# An antibody Fv against a bacterial SCP-2 family protein

The surface this binder covers is mostly helical, with nonpolar side chains set among glutamates and loops along its edges. It belongs to a bacterial sterol carrier protein of the SCP-2 family, and the sequence shown may be a single domain.

Target: MEAPPLAQIFAEMEKAFQPDAAAGIDAVFQYNISGDSGGDWNITVKDQTCEIKEGQAESPTTTLKVSFEDFVAMLTGEISGMQAWTSGKLKIEGDLMKSQLLERIFVPPDK

Starting Fv: VH: EVQLVESGGGLVQPGGSLRLSCAASGFIFDDSIMDWVRQAPGKGLEWVADVKISKNEEIYNQRFKGRFTLSVDRSKNTLYLQMNSLRAEDTAVYYCARSLGKSRYFQYWGQGTLVTVSS VL: DIQMTQSPSSLSASVGDRVTITCKASQDVFLKLAWYQQKPGKAPKLLIYSAFFLYTGVPSRFSGSGSGTDFTLTISSLQPEDFATYYCQQYSGGPKTFGQGTKVEIK

Modelled complex:
């Protein structure tokens, strides 16, 4: 049995975490990912570490709402976060400024 | 709608040269990454080179960089592959392929053109 | 260069069988993995992109899974038209590279 796609993706995101880029960041990023392979996942960034958990955080700093397909498209660089946001594919609630940090603190291979 | 048509293949002696063409239609040429991929008879696929058309940024498989050169004619929506110092092992079907946007996988392929390098 | 190794090199199966083809990358390619089908005398056709997603018009019996270095293409119920050679391709970094191919033969 292989792990569900989101669990695999978030495991890869944990490997992509950049502690040096996370200096001074204390935030909880909530992903609400829609579609058949979707789910709710949250990332706590604090003290230059990250902790990724399945589920809904009680008081996230920033919530990102996106379909599974568009989520993967952003992670692979096929569409930028800005393009997803301006086209309505990505909805951001809460601290918008903190959401801009995600691309610096999570850098997959080749990006 | 999208069409990629390769031409210029044929029989050539070792040490010779050939220029392959890929005529593109049905899409905005400047928004593409265009590739050459080859396949020797009975063998697998091998990437040769690509170009990001809008920036004229060329990347070569290092096996071919000294012998194979890309060029682009935007007025004709055509990608070229200049192949020099050809060897028997260069015998293959050469495919033109297209990636959309920032994708680097190939949504569209041409029919291929056969290059045979033989004495 | 990132090497892509497919298993098996060939297989025979009956119509209706579940077929699994694996692809292993020598380095982490994240999710940047595509699968192609090639029938004799034809150009390859894209089946799967970003490890998981069916390209337009691809039958739902095809599926992709995996991330990082280990990837799988599955055909849930093999059909006669699925006789072909299948290739994985990474597009993460360096020169784009393909697996050596897996030939699927129908018994």

All structures and effects here are computed predictions of the interface, not measurements. Numbering runs sequentially along each chain, without an antibody numbering scheme. Binder residues are marked heavy-chain or light-chain.

At the start, light-chain CDR-L1 and CDR-L2 lie across the target's helices, around I9, E12, V72 and T76, while heavy-chain Y105 in CDR-H3 reaches target E78 in an adjoining loop. Each step is compared with the reference, the best design up to that point.

## CDR-H3, CDR-L2 and the loop at target E78

Once heavy-chain L100E and S103K and light-chain A51V and G93S are made together, the predicted interaction with the target is strengthened. Heavy-chain K103 packs on target E78, and light-chain S93 in CDR-L3 on target D110, where their predecessors only grazed. Heavy-chain position 100 and light-chain position 51 have no steady contact before or after. Light-chain S50 also gains a hydrogen bond to target E78. Better coverage of these acidic loops may help, though no substitution can be credited alone. All four enter the reference.

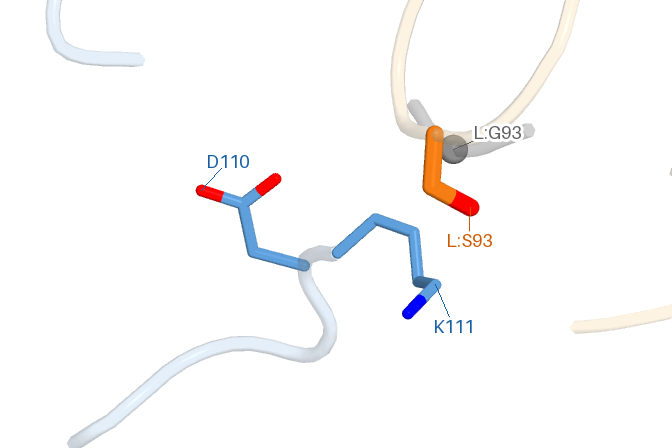
Light-chain G93S near target D110 and K111, with the old side chain gray, the new one orange and target residues blue. Throughout, dashed lines are the polar contacts of just the one model drawn; some don't hold up in repeat predictions, and the text doesn't count them.

If we introduce heavy-chain Y105R, the prediction is looser binding. Tyrosine both hydrogen-bonds to target E78 and packs against it, whereas arginine offers only a salt bridge. An exposed ion pair competes with water and apparently does not repay the loss of the ring and its hydroxyl.

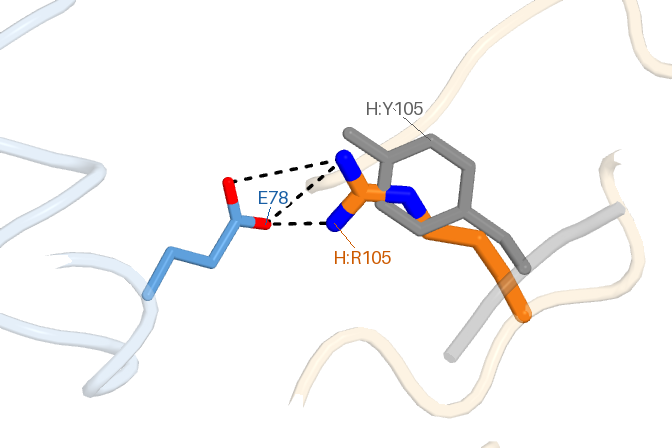
Heavy-chain Y105R beside target E78.

Light-chain S50I makes modelled binding weaker. This CDR-L2 serine hydrogen-bonds to target E78, and isoleucine trades that bond for packing on target V72 and E78. Light-chain F52 also loses contact with target F68. The site seems to suit a small polar residue better than added bulk.

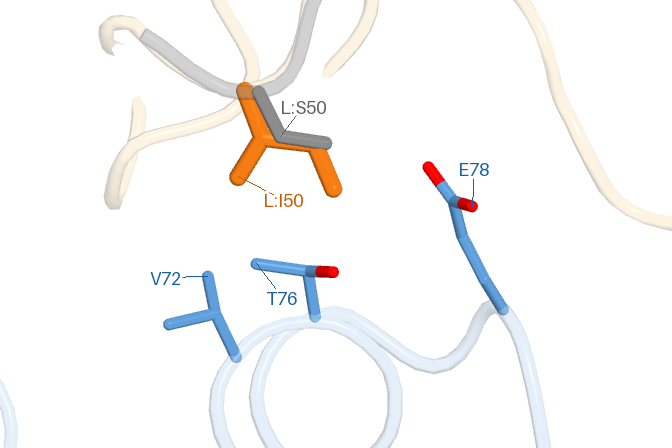
Light-chain S50I with target V72, T76 and E78.

Under the variant combining heavy-chain Y105W with light-chain Y49K, S92V and S93G, interaction is predicted to be disfavoured. Tryptophan still packs on target E78, but the hydrogen bonds to it from heavy-chain position 105 and light-chain S50 disappear. In the framework, light-chain K49 loses tyrosine's hydrogen bond to target E69. Light-chain V92 picks up packing on target D110 as position 93 gives it up. The lost hydrogen bonds are a plausible cause, but the blame cannot be divided.

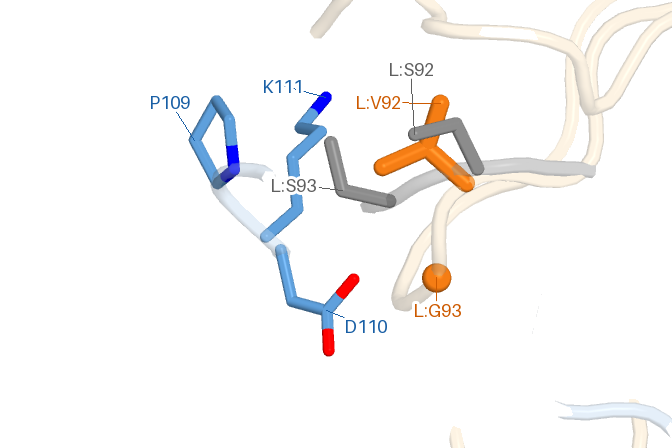
Light-chain S92V and S93G with target P109, D110 and K111.

## CDR-L1 and the helix carrying target I9

Once light-chain F30Y is made, the computed interaction is undermined. Phenylalanine spans target E12, L75, P108 and P109, while tyrosine keeps only P109. The hydroxyl probably fits poorly in this largely nonpolar niche. A new salt bridge from light-chain D28 to target K15 does not make up the difference.

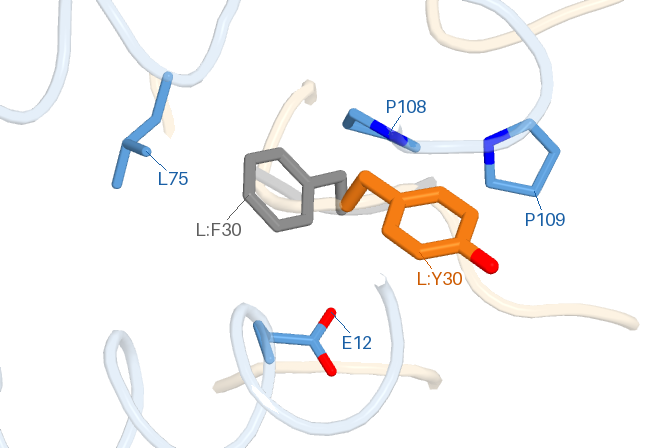
Light-chain F30Y with target E12, L75, P108 and P109.

If we introduce light-chain L31R, we can expect much looser binding. Leucine packs on target I9, whereas the arginine variant cannot be placed on the target with confidence. Its contacts are therefore unknown, though a long, charged side chain would likely be costly against this hydrophobic spot.

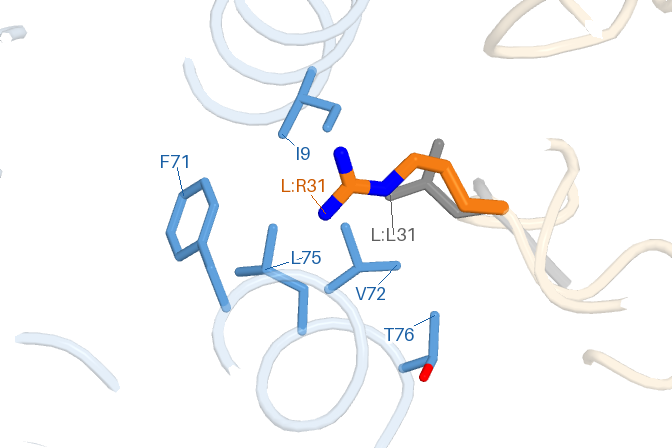
Light-chain L31R overlaid on the reference pose, with target I9, F71, V72, L75 and T76.

## CDR-L2 and the face around target V72

Heavy-chain K102R with light-chain Y49L, F52W and S92K makes predicted binding far weaker. Heavy-chain R102 and light-chain K92 turn glancing contacts into hydrogen bonds to the backbone of target G77 and P109, respectively. Light-chain W52 covers target P5, I9 and F68, just as phenylalanine does. However, light-chain L49 cannot hydrogen-bond to target E69, and light-chain S50 loses its bond to target E78. With bonds both gained and lost, the contacts do not explain so large a drop.

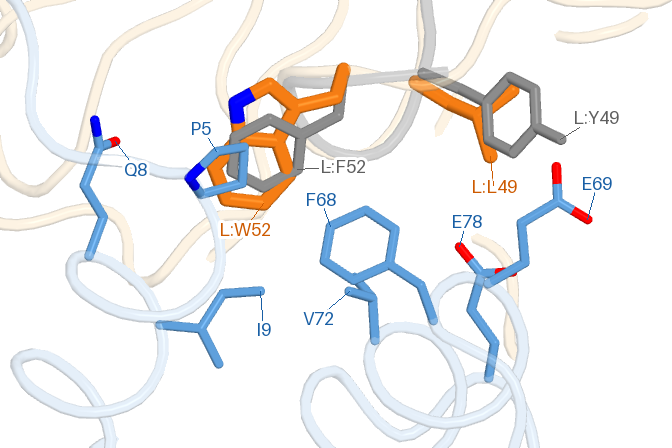
Light-chain F52W and Y49L with target P5, Q8, I9, F68, E69, V72 and E78.

Under heavy-chain I28T and G101I with light-chain F52Y and G94K, the modelled interaction is essentially unaffected. Light-chain Y52 keeps phenylalanine's packing on target P5, I9 and F68, and the other substituted positions stay out of steady contact. Salt bridges appear from heavy-chain R104 to target D110 and from light-chain D28 to target K15, without net benefit. The reference is unchanged.

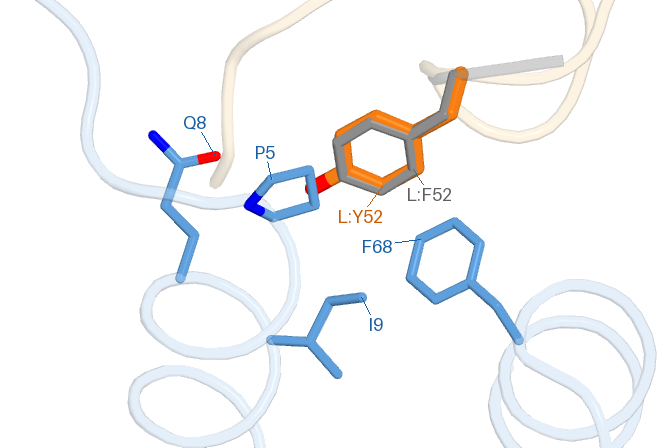
Light-chain F52Y with target P5, Q8, I9 and F68.

Once light-chain F53L is made, the interaction is predicted to strengthen. Leucine keeps the packing on target E69 and V72 and exchanges F68 for A73, suggesting that a compact aliphatic group fits this helix better than a ring. Salt bridges form from heavy-chain K103 to target E78 and from light-chain D28 to target K15. Light-chain Y49 leaves its hydrogen bond with target E69 to pack on E78, and light-chain S50 shifts its bond from target E78 to T76. The gain may owe something to this wider rearrangement. F53L joins the reference.

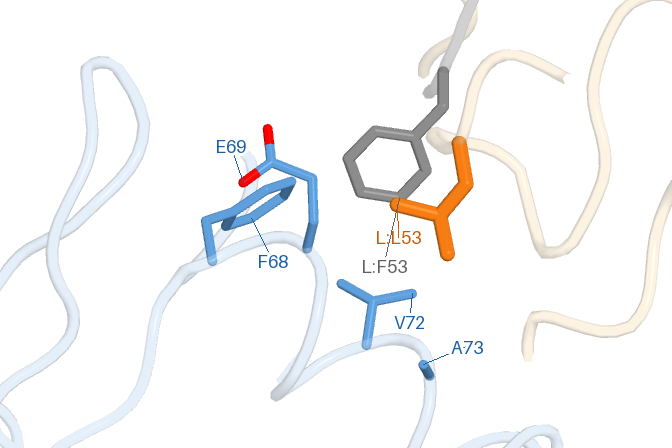
Light-chain F53L with target F68, E69, V72 and A73.

If we introduce light-chain L31F, Y49V, F52W and L53M together, the modelled result is much looser binding. The larger rings at light-chain positions 31 and 52 reach no new target residues. Light-chain V49 loses tyrosine's packing on target E78, M53 misses target A73, and the salt bridge to target K15 goes. Crowding from the rings may compound these losses, but no single cause is isolated.

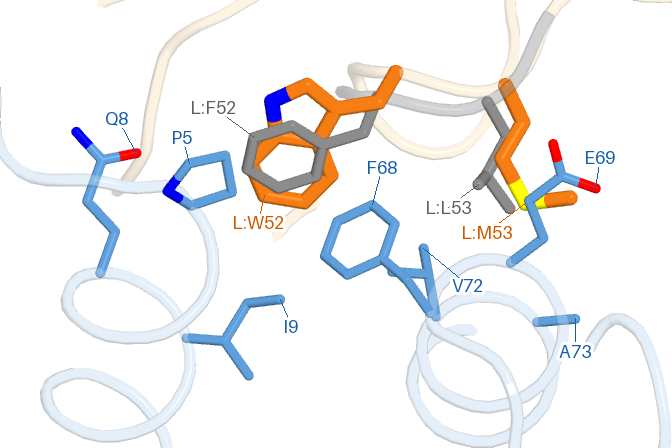
Light-chain F52W and L53M with target P5, Q8, I9, F68, E69, V72 and A73.

Light-chain S50R makes computed binding far weaker. Arginine gives up serine's hydrogen bond to target T76, spreads over target V72, A73, T76 and E78, and forms a salt bridge with E78. Meanwhile, heavy-chain Y105 and light-chain Y49 both stop packing on that glutamate. As with isoleucine, a larger residue here seems to make its contacts at its neighbours' expense.

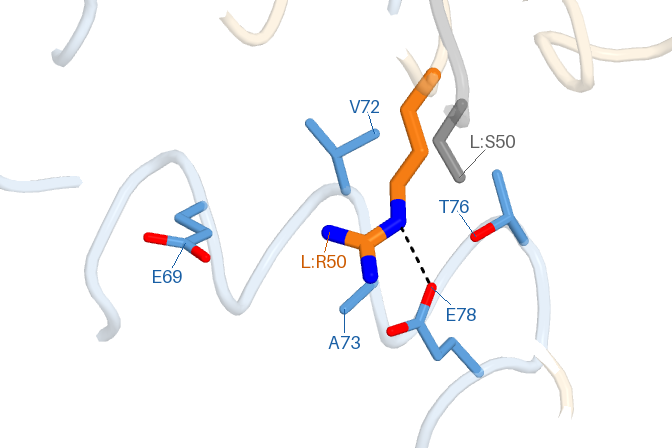
Light-chain S50R with target E69, V72, A73, T76 and E78.

## CDR-L1 beside target T76

Under the light-chain K32F variant, interaction is predicted to be favoured. Lysine packs only on target T76, while phenylalanine reaches P108 as well. Light-chain F30 regains target L75, which it lost when F53L came in, although the backbone of light-chain G68 loses a hydrogen bond to target E12. An uncharged ring against proline plausibly extends the nonpolar patch under CDR-L1. K32F is carried forward.

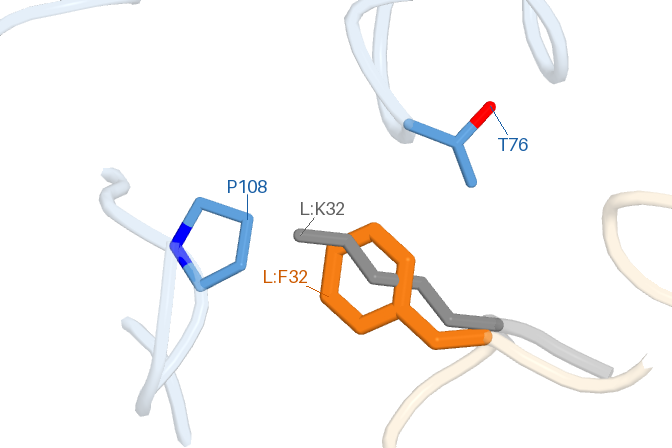
Light-chain K32F with target T76 and P108.

## CDR-H1 and CDR-H2

Once heavy-chain N56G is made, the predicted interaction stays about level with the reference. Neither asparagine nor glycine at this CDR-H2 position makes steady contact with the target, which likely explains the indifference. The substitution is not kept.

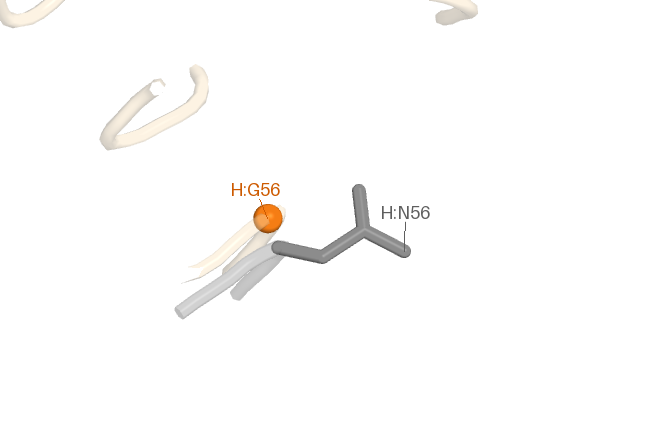
Heavy-chain N56G, with no target residue near enough to draw.

If we introduce heavy-chain D30E, expected binding holds steady. This CDR-H1 position keeps its charge and remains out of steady contact. A backbone hydrogen bond appears elsewhere, between light-chain S92 and target K111, without a clear effect. The reference keeps aspartate.

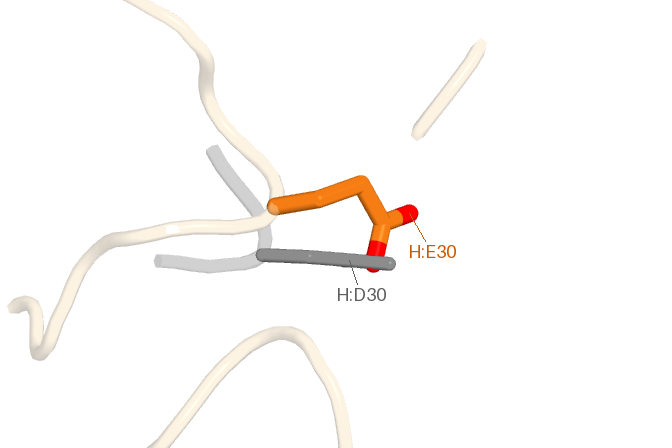
Heavy-chain D30E, with no target residue in drawing range.

## Across the helical face and its flanking loops

Light-chain L53H makes predicted binding weaker. Histidine retains leucine's packing on target E69, V72 and A73 and adds a hydrogen bond to the E69 backbone, while light-chain S67 loses contact with target Q8. The contacts alone hardly explain the decline. As with phenylalanine, a flat ring may fit less well than leucine, and this one is also polar.

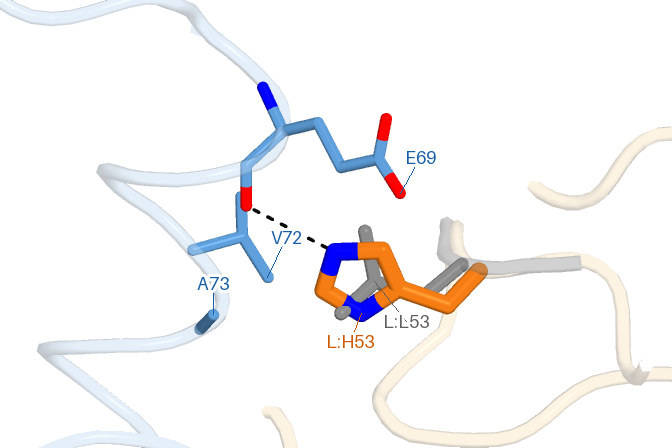
Light-chain L53H with target E69, V72 and A73.

Under the heavy-chain Y105L variant, the computed interaction is disfavoured. Leucine loses both the hydrogen bond and the packing at target E78. The light chain shifts too: Y49 leaves target E78, S50 loses its bond to target T76, and F32 leaves target P108, despite some gains elsewhere. Tyrosine appears to help seat its neighbours as well as holding the glutamate.

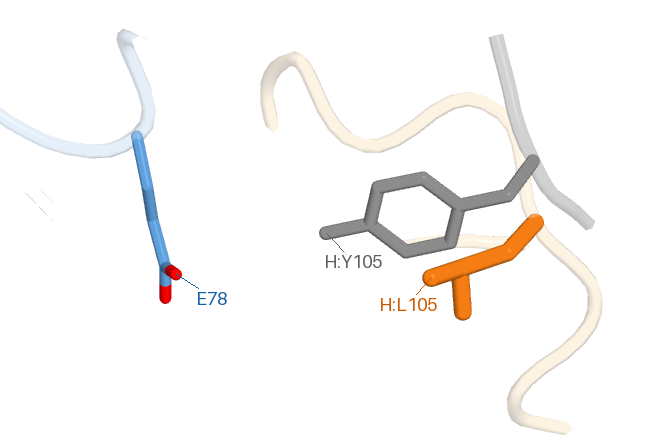
Heavy-chain Y105L beside target E78.

Once heavy-chain Y105F and light-chain D28T, F30V and S93G are made together, the predicted interaction is severely undermined. No reliable pose emerges, so new contacts cannot be read. The changes remove the hydroxyl that bonds to target E78, the charge paired with target K15, the ring lying on target L75 and P108, and a light touch on target D110. Any of these losses could contribute, and the reference stands.

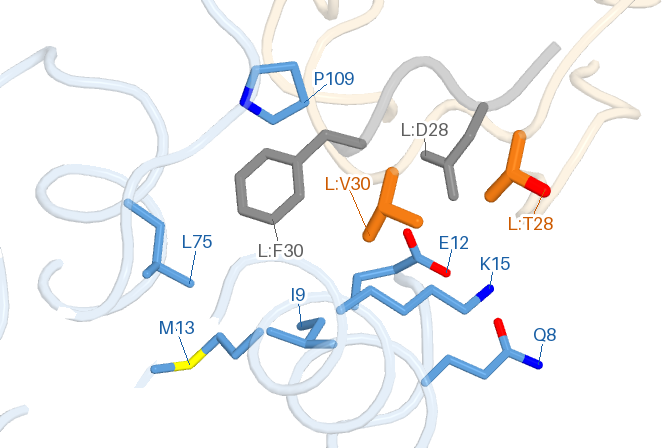
Light-chain F30V and D28T with target Q8, I9, E12, M13, K15, L75 and P109.

## What this target wants from a binder

The best design carries heavy-chain L100E and S103K and light-chain K32F, A51V, F53L and G93S. It is predicted to bind far better than the starting Fv, with a confidently modelled interface.

Final Fv: VH: EVQLVESGGGLVQPGGSLRLSCAASGFIFDDSIMDWVRQAPGKGLEWVADVKISKNEEIYNQRFKGRFTLSVDRSKNTLYLQMNSLRAEDTAVYYCARSEGKKRYFQYWGQGTLVTVSS VL: DIQMTQSPSSLSASVGDRVTITCKASQDVFLFLAWYQQKPGKAPKLLIYSVFLLYTGVPSRFSGSGSGTDFTLTISSLQPEDFATYYCQQYSSGPKTFGQGTKVEIK

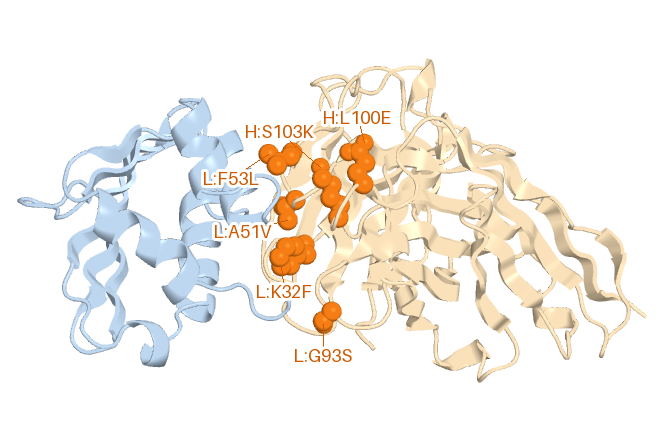
The final complex, with the target pale blue, the binder pale orange and side chains that differ from the start as orange spheres.

The predictions favour a nonpolar light-chain core. Phenylalanines at positions 30 and 32 cover target L75, T76, P108 and P109, leucine at 31 meets target I9, and leucine at 53 lies on target E69, V72 and A73. Phenylalanine at 52 covers target P5, I9, F68 and V72. Tyrosine appears tolerable there, while tryptophan occurs only in combinations that score much lower.

Around target E78, they favour heavy-chain Y105 for both packing and hydrogen bonding, with a small polar light-chain S50 bonding to nearby target T76. Heavy-chain K103 and light-chain Y49 complete this patch, and light-chain D28 pairs with target K15, although none of these is tested alone.

They argue against arginine at light-chain position 31, tyrosine at 30, bulk at 50, histidine or phenylalanine at 53, and replacing heavy-chain Y105. Acidic as this surface is, an added salt bridge is not predicted to pay when it displaces good packing.